# Side-chain changes in a nanobody directed at a peptidase M15A domain protein

The site posed a problem of mixed chemistry: a largely helical surface on which phenylalanine and methionine lay among acidic and basic side chains. A binder had to cover the nonpolar groups while accommodating the charges beside them. The target was a peptidase M15A C-terminal domain-containing protein from Pseudomonadota, and the binder was a 116-residue nanobody (VHH).

Target sequence: MPLNWSDYPNFSAYEFACKCGQCNGRADMNPEFMAKLQELRNFVGPMRITSGFRCRNHPVEKNKKRPGAHSLGLAADIVPLKARRYDLLTTISDMRFKGIGVAKTFIHIDEGHPYAYRPASWSY

Starting nanobody: EVKLVESGGGLVQPGGSLRLSCAASGSTFRLPLMGWYRQTPGKQRDLVADITYLGLTKYGDSVKGRFTISRDNTKNTVYLQMNSLKPEDTAVYYCYGRTVSGKNYWGQGTQVTVSS

A model of the two together, with the target as the first chain:
Amino acid sequence: MPLNWSDYPNFSAYEFACKCGQCNGRADMNPEFMAKLQELRNFVGPMRITSGFRCRNHPVEKNKKRPGAHSLGLAADIVPLKARRYDLLTTISDMRFKGIGVAKTFIHIDEGHPYAYRPASWSY
Amino acid sequence: EVKLVESGGGLVQPGGSLRLSCAASGSTFRLPLMGWYRQTPGKQRDLVADITYLGLTKYGDSVKGRFTISRDNTKNTVYLQMNSLKPEDTAVYYCYGRTVSGKNYWGQGTQVTVSS
Repeated sequence: MPLNWSDYPNFSAYEFACKCGQCNGRADMNPEFMAKLQELRNFVGPMRITSGFRCRNHPVEKNKKRPGAHSLGLAADIVPLKARRYDLLTTISDMRFKGIGVAKTFIHIDEGHPYAYRPASWSY
Repeated sequence: EVKLVESGGGLVQPGGSLRLSCAASGSTFRLPLMGWYRQTPGKQRDLVADITYLGLTKYGDSVKGRFTISRDNTKNTVYLQMNSLKPEDTAVYYCYGRTVSGKNYWGQGTQVTVSS
């Protein structure tokens, strides 16, 4: 079923579109993940989505034997625009997001996938 | 600031039930996490249950299957339904909540006594 983006008033499909150049910008996000992300946005304020859906042709995904969380629409890479990174991280943990990846310039969150241990945190 | 007010404690016989409530007031805070701890004299507070804003729950091992946590986000209120109560459930029960900034807020506590 196509995602109804009006259910997520602070986000649009464009922000989550795959950047592979081959899939016409698919944004096949999981609706339960998007609801949880919308609530995170409600708590911490505006954020930039630096990566959302990644189809199987995406350069990061195409050599994987199994789809990762971004390919299942269960992940996003985000940058807070108002909140401190500390407050973002504590809220992500308190909302029980299953995966937390900390990069220099963004935070990865996900709701897991069948082939990964969760809950987990890591750095890049 | 957030103020947490518990209610519903009391004396009950073993096998009985109680329902605790905790209302958050003061500001228009939305709390990502709310829950209950309990404490017997001379011991640390132990987690009883907590619940995220979207309803994900966690329970202490000794209360799983007997206690149910829920929340009403329109009232900023968390509830604890306690069934099949045992004497070892006797404690002061504290409501808690965590804000976005990571601050913990605690209620004053409500006594639950399970005794014949």

All structures and outcomes described here were computed rather than measured. Numbering is sequential along each chain and follows no antibody scheme.

The starting design used all three binding loops (CDRs). In CDR1, R30 formed a salt bridge with target E39 and lay against target F43, P32 met target F43 and T91, and L33 met target D94. In CDR2, D50 paired with target R96, while T52, Y53 and L54 together covered target K36, E39, F43, M95 and R96. In CDR3, R98 paired with target D94, and V100 contacted target F43 and made a backbone hydrogen bond to target T90.

## L31R

When the binder carried L31R in CDR1, the complex was predicted to form less readily than with the starting design. The leucine had only grazed target F43, and the arginine variant could not be placed reliably on the target. So slight an original contact did not explain the loss. L31 was retained.

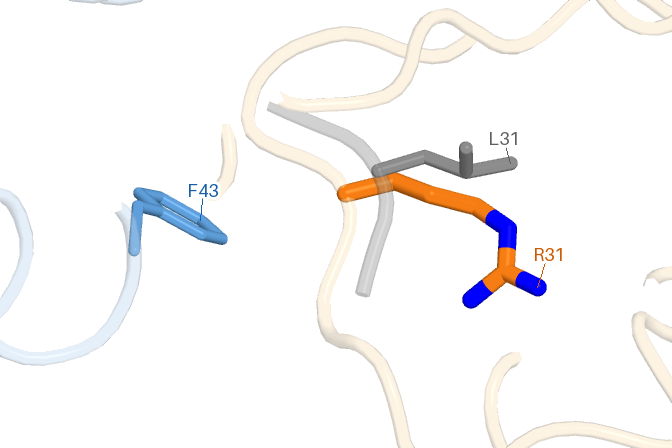
L31R beside target F43, with the old side chain in gray, the new one in orange and the target in blue. Here and below, any dashes link polar atoms that lie close in one sampled model; the discussion ignores those that don't recur across predictions.

## P32V and T52Y

Together, P32V and T52Y were expected to weaken the complex greatly. Binder P32 had rested against target F43 and T91, and binder T52 against target M95 and R96. No dependable binding geometry emerged for the variant. Loss of proline's backbone constraint or crowding by tyrosine could have been responsible, and neither change was kept.

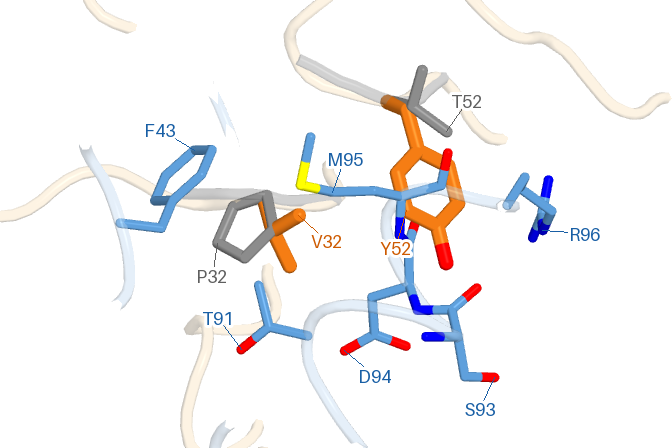
P32V and T52Y superimposed on the earlier design's pose, with target F43, T91, D94, M95 and R96.

## L33Y

After L33Y in CDR1, the binder showed a large loss in predicted affinity relative to the starting design. The leucine had sat against target D94, whereas the variant's placement was uncertain. A bulky aromatic ring may not have fitted this space, and the change was discarded.

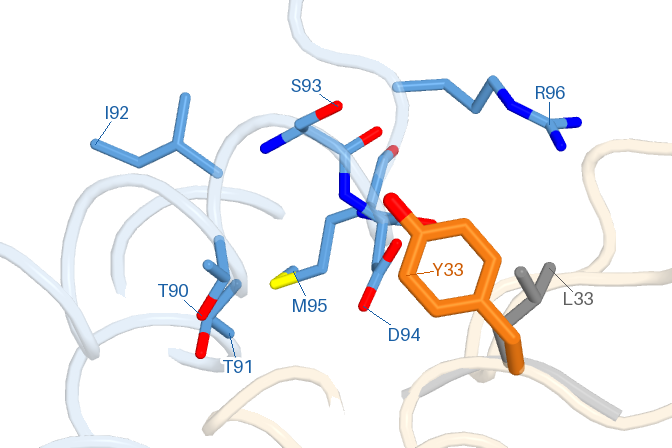
L33Y overlaid on the earlier design's pose, alongside target residues T90 to R96.

## L31F and L56D

The prediction for L31F in CDR1 with L56D in CDR2 was much stronger binding. Like the leucine before it, binder F31 only brushed target F43. Binder L56 had marginal contact with target K36, M95 and R96, of which D56 kept only the last. Elsewhere, binder R30 gained a hydrogen bond to the backbone of target N42, and binder V100 lost its backbone hydrogen bond to target T90.

An acidic side chain may have suited the basic surroundings of position 56, but the gain could not be assigned to either change alone. This variant became the best design so far.

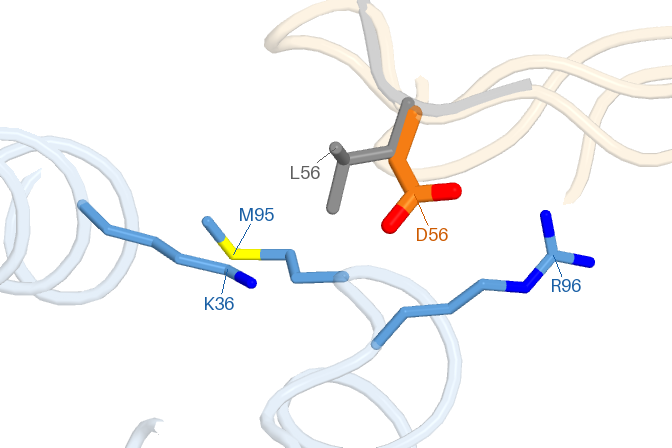
L56D with target K36, M95 and R96.

## F29I

With F29I applied, modelled binding stayed about level with the best design so far. Neither side chain at this CDR1 position made a persistent target contact, consistent with a neutral exchange of nonpolar residues. F29 stayed.

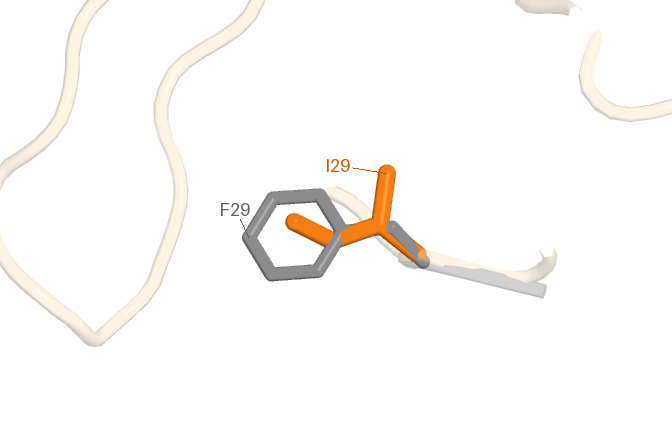
F29I, with no target residue near enough to draw.

## D56Y

When the binder underwent D56Y, the complex was predicted to form far less readily. The aspartate had lightly touched target R96; tyrosine found no lasting partner, and binder K58 also lost its packing against that arginine. This suggested that the negative charge was useful near target R96, or that the ring disturbed its neighbours. D56 was kept.

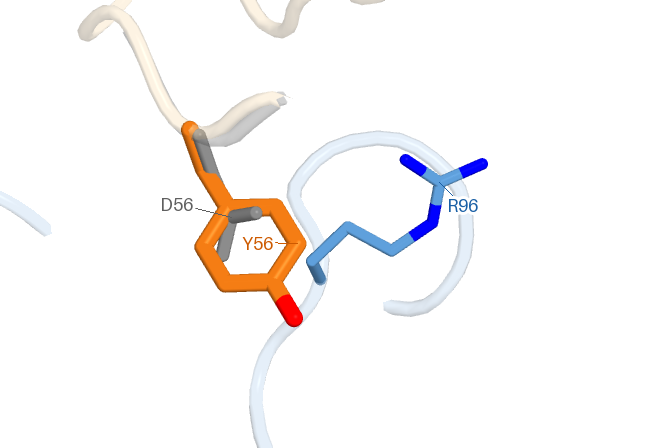
D56Y with target R96.

## P32I and S101N

P32I in CDR1 with S101N in CDR3 was expected to weaken the complex severely. The proline had contacted target F43 and T91, while the serine only skimmed target R84, Y86, D87 and T90. The variant had no reliable bound arrangement. Proline's closer involvement made its loss the likelier cause, although this was not tested alone. Both changes were dropped.

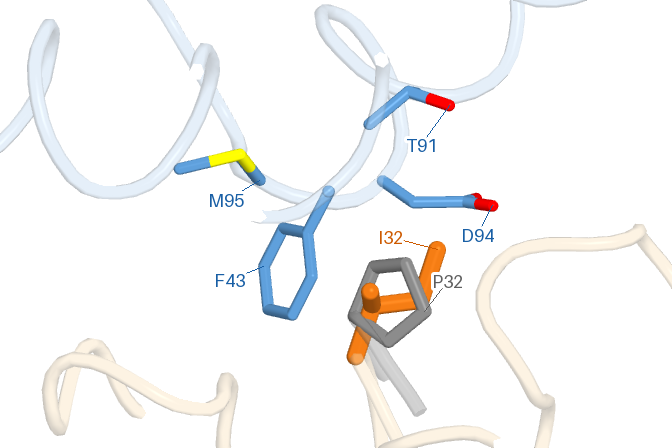
P32I among target F43, T91, D94 and M95.

## Y53V and G55A

After Y53V and G55A in CDR2, predicted affinity roughly matched that of the best design so far. Tyrosine had lain against target E39 and F43, whereas valine met the nonpolar target pair F43 and M95. Binder position 55 had no stable contact before or after, and binder R30 lost its hydrogen bond to target N42. Gains and losses may have cancelled, and the pair was not adopted.

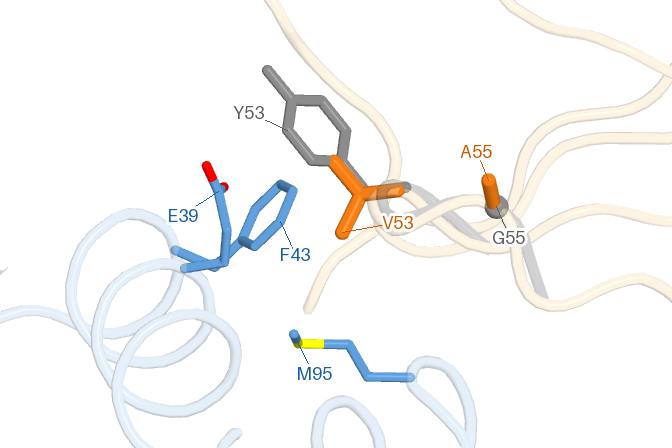
Y53V and G55A with target E39, F43 and M95.

## Y53L

The calculations suggested that Y53L weakened binding greatly. Tyrosine's packing against target E39 and F43 gave way to a complex too uncertain to interpret. Since valine had been tolerated alongside G55A, leucine's shape seemed a likelier problem than its nonpolar character. The change was rejected.

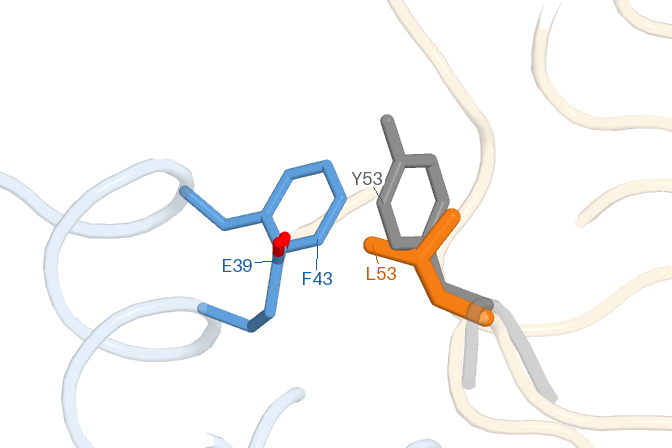
Y53L beside target E39 and F43.

## Y53S

With Y53S applied, predicted binding was enhanced. Serine preserved the contact with target F43 and replaced packing against target E39 with a hydrogen bond. Its short side chain apparently placed a hydroxyl where the carboxylate could accept it, which may have outweighed the loss of the hydrogen bond from binder R30 to target N42. Y53S joined L31F and L56D in the best design so far.

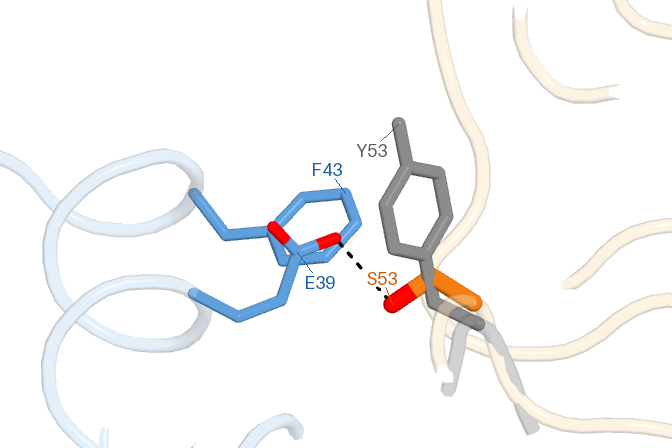
Y53S beside target E39 and F43.

## L54Y and V100N

When L54Y in CDR2 was combined with V100N in CDR3, the complex was predicted to form much less readily. The leucine had leaned on target K36 and E39. The valine had by now packed against target F43 and D87, with a backbone hydrogen bond to target T91. The variant could not be positioned with confidence. Polar asparagine may have suited the target's phenyl ring poorly, but the tyrosine could also have contributed. Neither was retained.

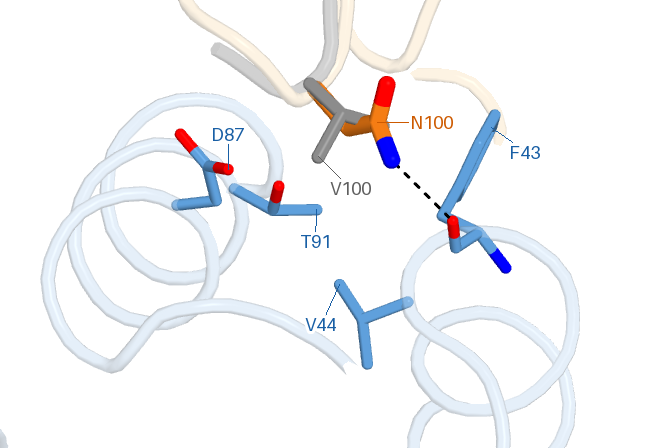
V100N with target F43, V44, D87 and T91.

## L54R and D56W

The CDR2 changes L54R and D56W were expected to weaken the complex substantially. Arginine kept leucine's contacts with target K36 and E39, reached target A35 and formed a salt bridge with target E32. Tryptophan lay against target R96, which aspartate had only grazed. However, binder K58 lost its contact with target R96, and binder V100 with target D87. The new contacts apparently did not compensate for these losses or the missing negative charge, and the variant was set aside.

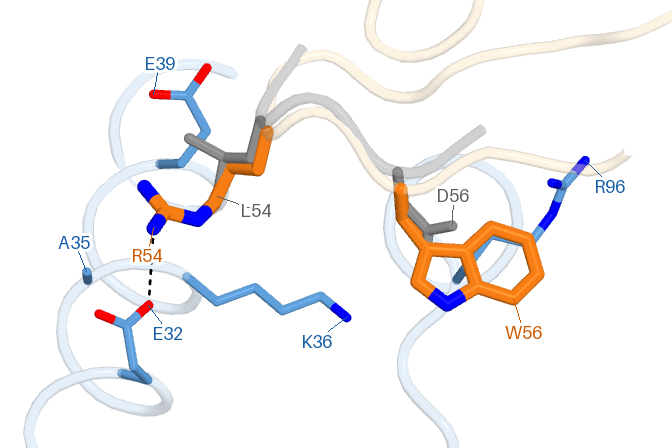
L54R and D56W with target E32, A35, K36, E39 and R96.

## L54F and K58E

After L54F and K58E in CDR2, the binder showed a loss in computed affinity. Packing at binder position 54 shifted from target K36 and E39 to A35 and K36. Binder E58 contacted target R96 as lysine had, and binder D56 gained a salt bridge with target K36. The charges looked complementary, so the contacts gave no clear explanation beyond the lost packing on target E39. Neither change went forward.

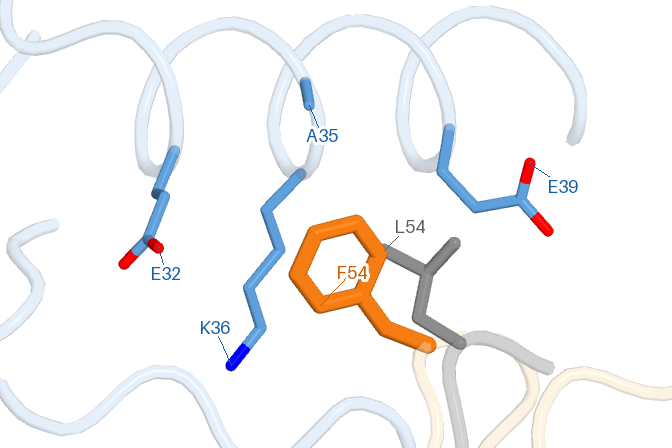
L54F with target E32, A35, K36 and E39.

## T28D

The prediction for T28D was essentially unchanged binding. Neither threonine nor aspartate engaged the target consistently from this CDR1 position, so the added charge presumably had little to act on. T28 remained.

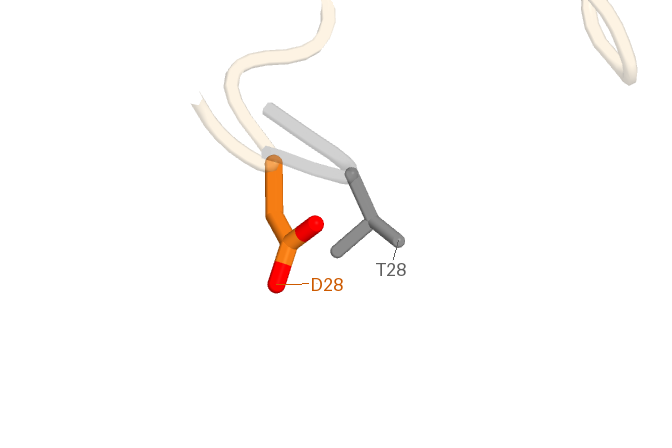
T28D, with no target residue close enough to show.

## R30P and T52S

With R30P in CDR1 and T52S in CDR2 applied, modelled binding was sharply reduced. Proline gave up arginine's salt bridge with target E39 and scarcely reached target F43. Serine, lacking threonine's methyl group, kept the contact with target M95 but not R96.

Binder D56 gained a salt bridge with target K36 and packing against target R96, but binder K58, R98 and V100 lost their packing against target R96, D94 and D87, respectively. The disturbance thus extended across all three loops, and both changes were discarded.

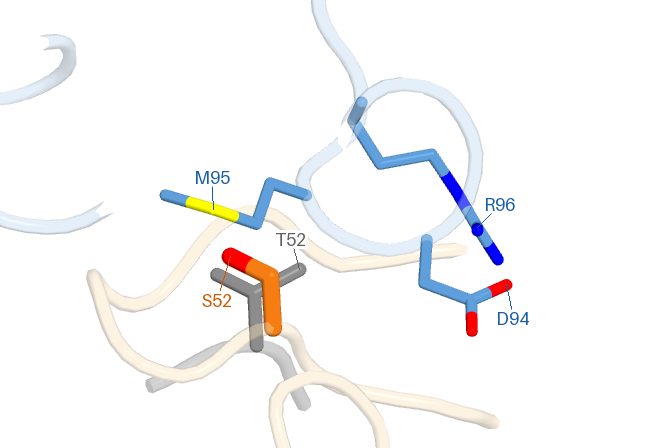
T52S with target D94, M95 and R96.

## L33I

When the binder carried L33I, the complex was predicted to form less readily. Isoleucine still rested against target D94, but binder V100 lost its contact with target D87. Branching closer to the backbone may have altered how the loops sat on the target. L33 was kept.

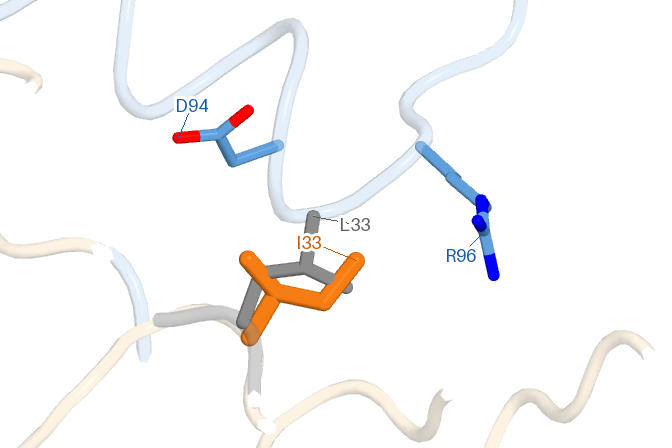
L33I with target D94 and R96.

## L54Y and D56G

L54Y with D56G was expected to weaken the complex greatly. Tyrosine hydrogen-bonded to the backbone of target E32 and lay against target A35 and K36. It gave up leucine's packing on target E39, which binder S53 now took on. Glycine, like aspartate, made only marginal contact with target R96. The shifted packing, the lost charge or a more flexible loop could each have contributed, and the variant was not pursued.

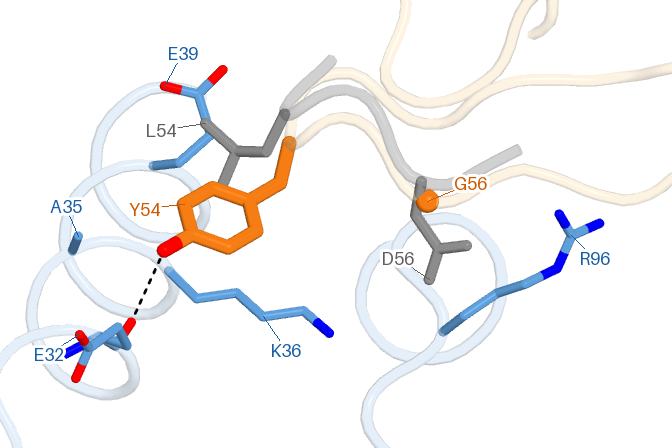
L54Y and D56G with target E32, A35, K36, E39 and R96.

## L33D

After L33D, predicted affinity fell far below that of the best design so far. No trustworthy bound structure was obtained. Because the leucine had sat against target D94, aspartate probably brought two negative charges together while removing nonpolar packing. The change was rejected.

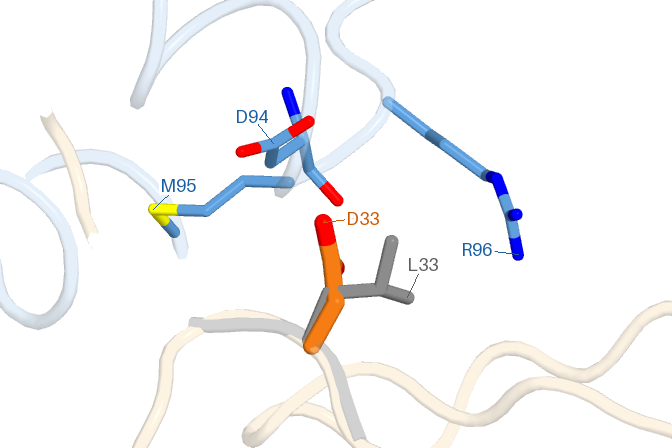
L33D superimposed on the earlier design's pose, with target D94, M95 and R96.

## S53E

The calculations indicated that S53E weakened binding severely. Serine had hydrogen-bonded to target E39 and contacted target F43, while the variant's position was unresolved. A charged glutamate could not donate that hydrogen bond and probably repelled the target carboxylate. S53 was retained.

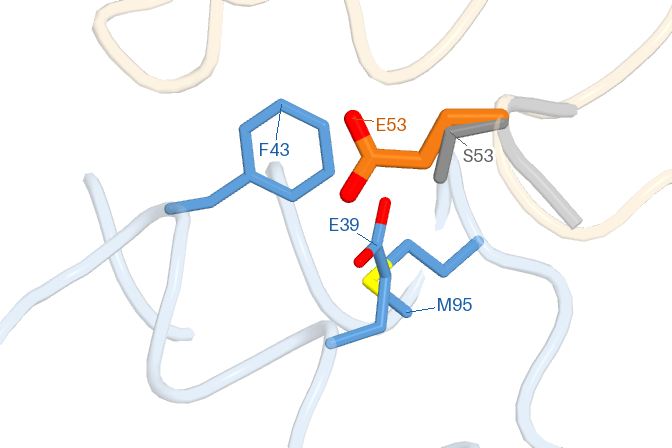
S53E overlaid on the earlier design's pose, with target E39, F43 and M95.

## The final design: L31F, Y53S and L56D

The best design overall carried L31F, Y53S and L56D. Its interface was modelled with confidence, and it was predicted to bind far better than the starting nanobody.

Final sequence: EVKLVESGGGLVQPGGSLRLSCAASGSTFRFPLMGWYRQTPGKQRDLVADITSLGDTKYGDSVKGRFTISRDNTKNTVYLQMNSLKPEDTAVYYCYGRTVSGKNYWGQGTQVTVSS

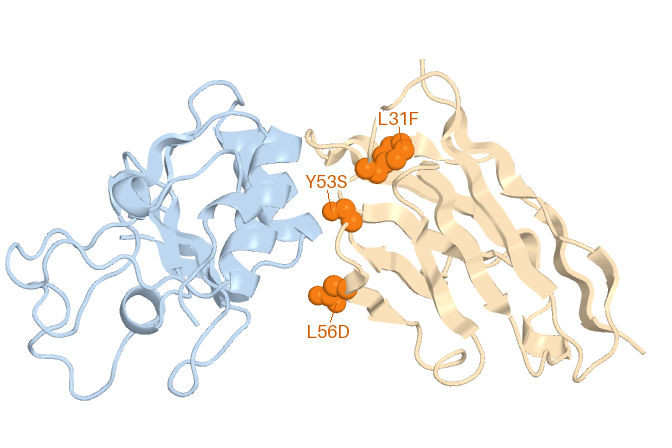
The final complex, with the target in pale blue, the binder in pale orange and side chains that differ from the start as orange spheres.

The predictions favored a binder that surrounded target F43 and paired the nearby charges. Binder R30, P32, S53 and V100 enclosed the ring, while binder R30, D50 and R98 formed salt bridges with target E39, R96 and D94, respectively. Binder L33, T52, L54 and K58 supplied the remaining packing. D50 and R98 were never varied, and R30, P32, T52, L54, K58 and V100 were changed only in pairs, so their individual importance remained an inference.

The clearest predicted preferences on the binder were for leucine at 33, over isoleucine, tyrosine or aspartate, and for a small hydrogen-bond donor at 53, where leucine and glutamate fared poorly. Aspartate was favored at 56, near target R96, and phenylalanine at 31 was supported only in its company. The changes at binder positions 28 and 29 made little difference.

The predictions argued against placing acids directly opposite target E39 or D94, against arginine at binder position 31, and against every combination that replaced binder P32 or enlarged binder L54. Several variants gained a salt bridge or hydrogen bond and still lost predicted affinity, so a new contact was best judged alongside the packing it displaced.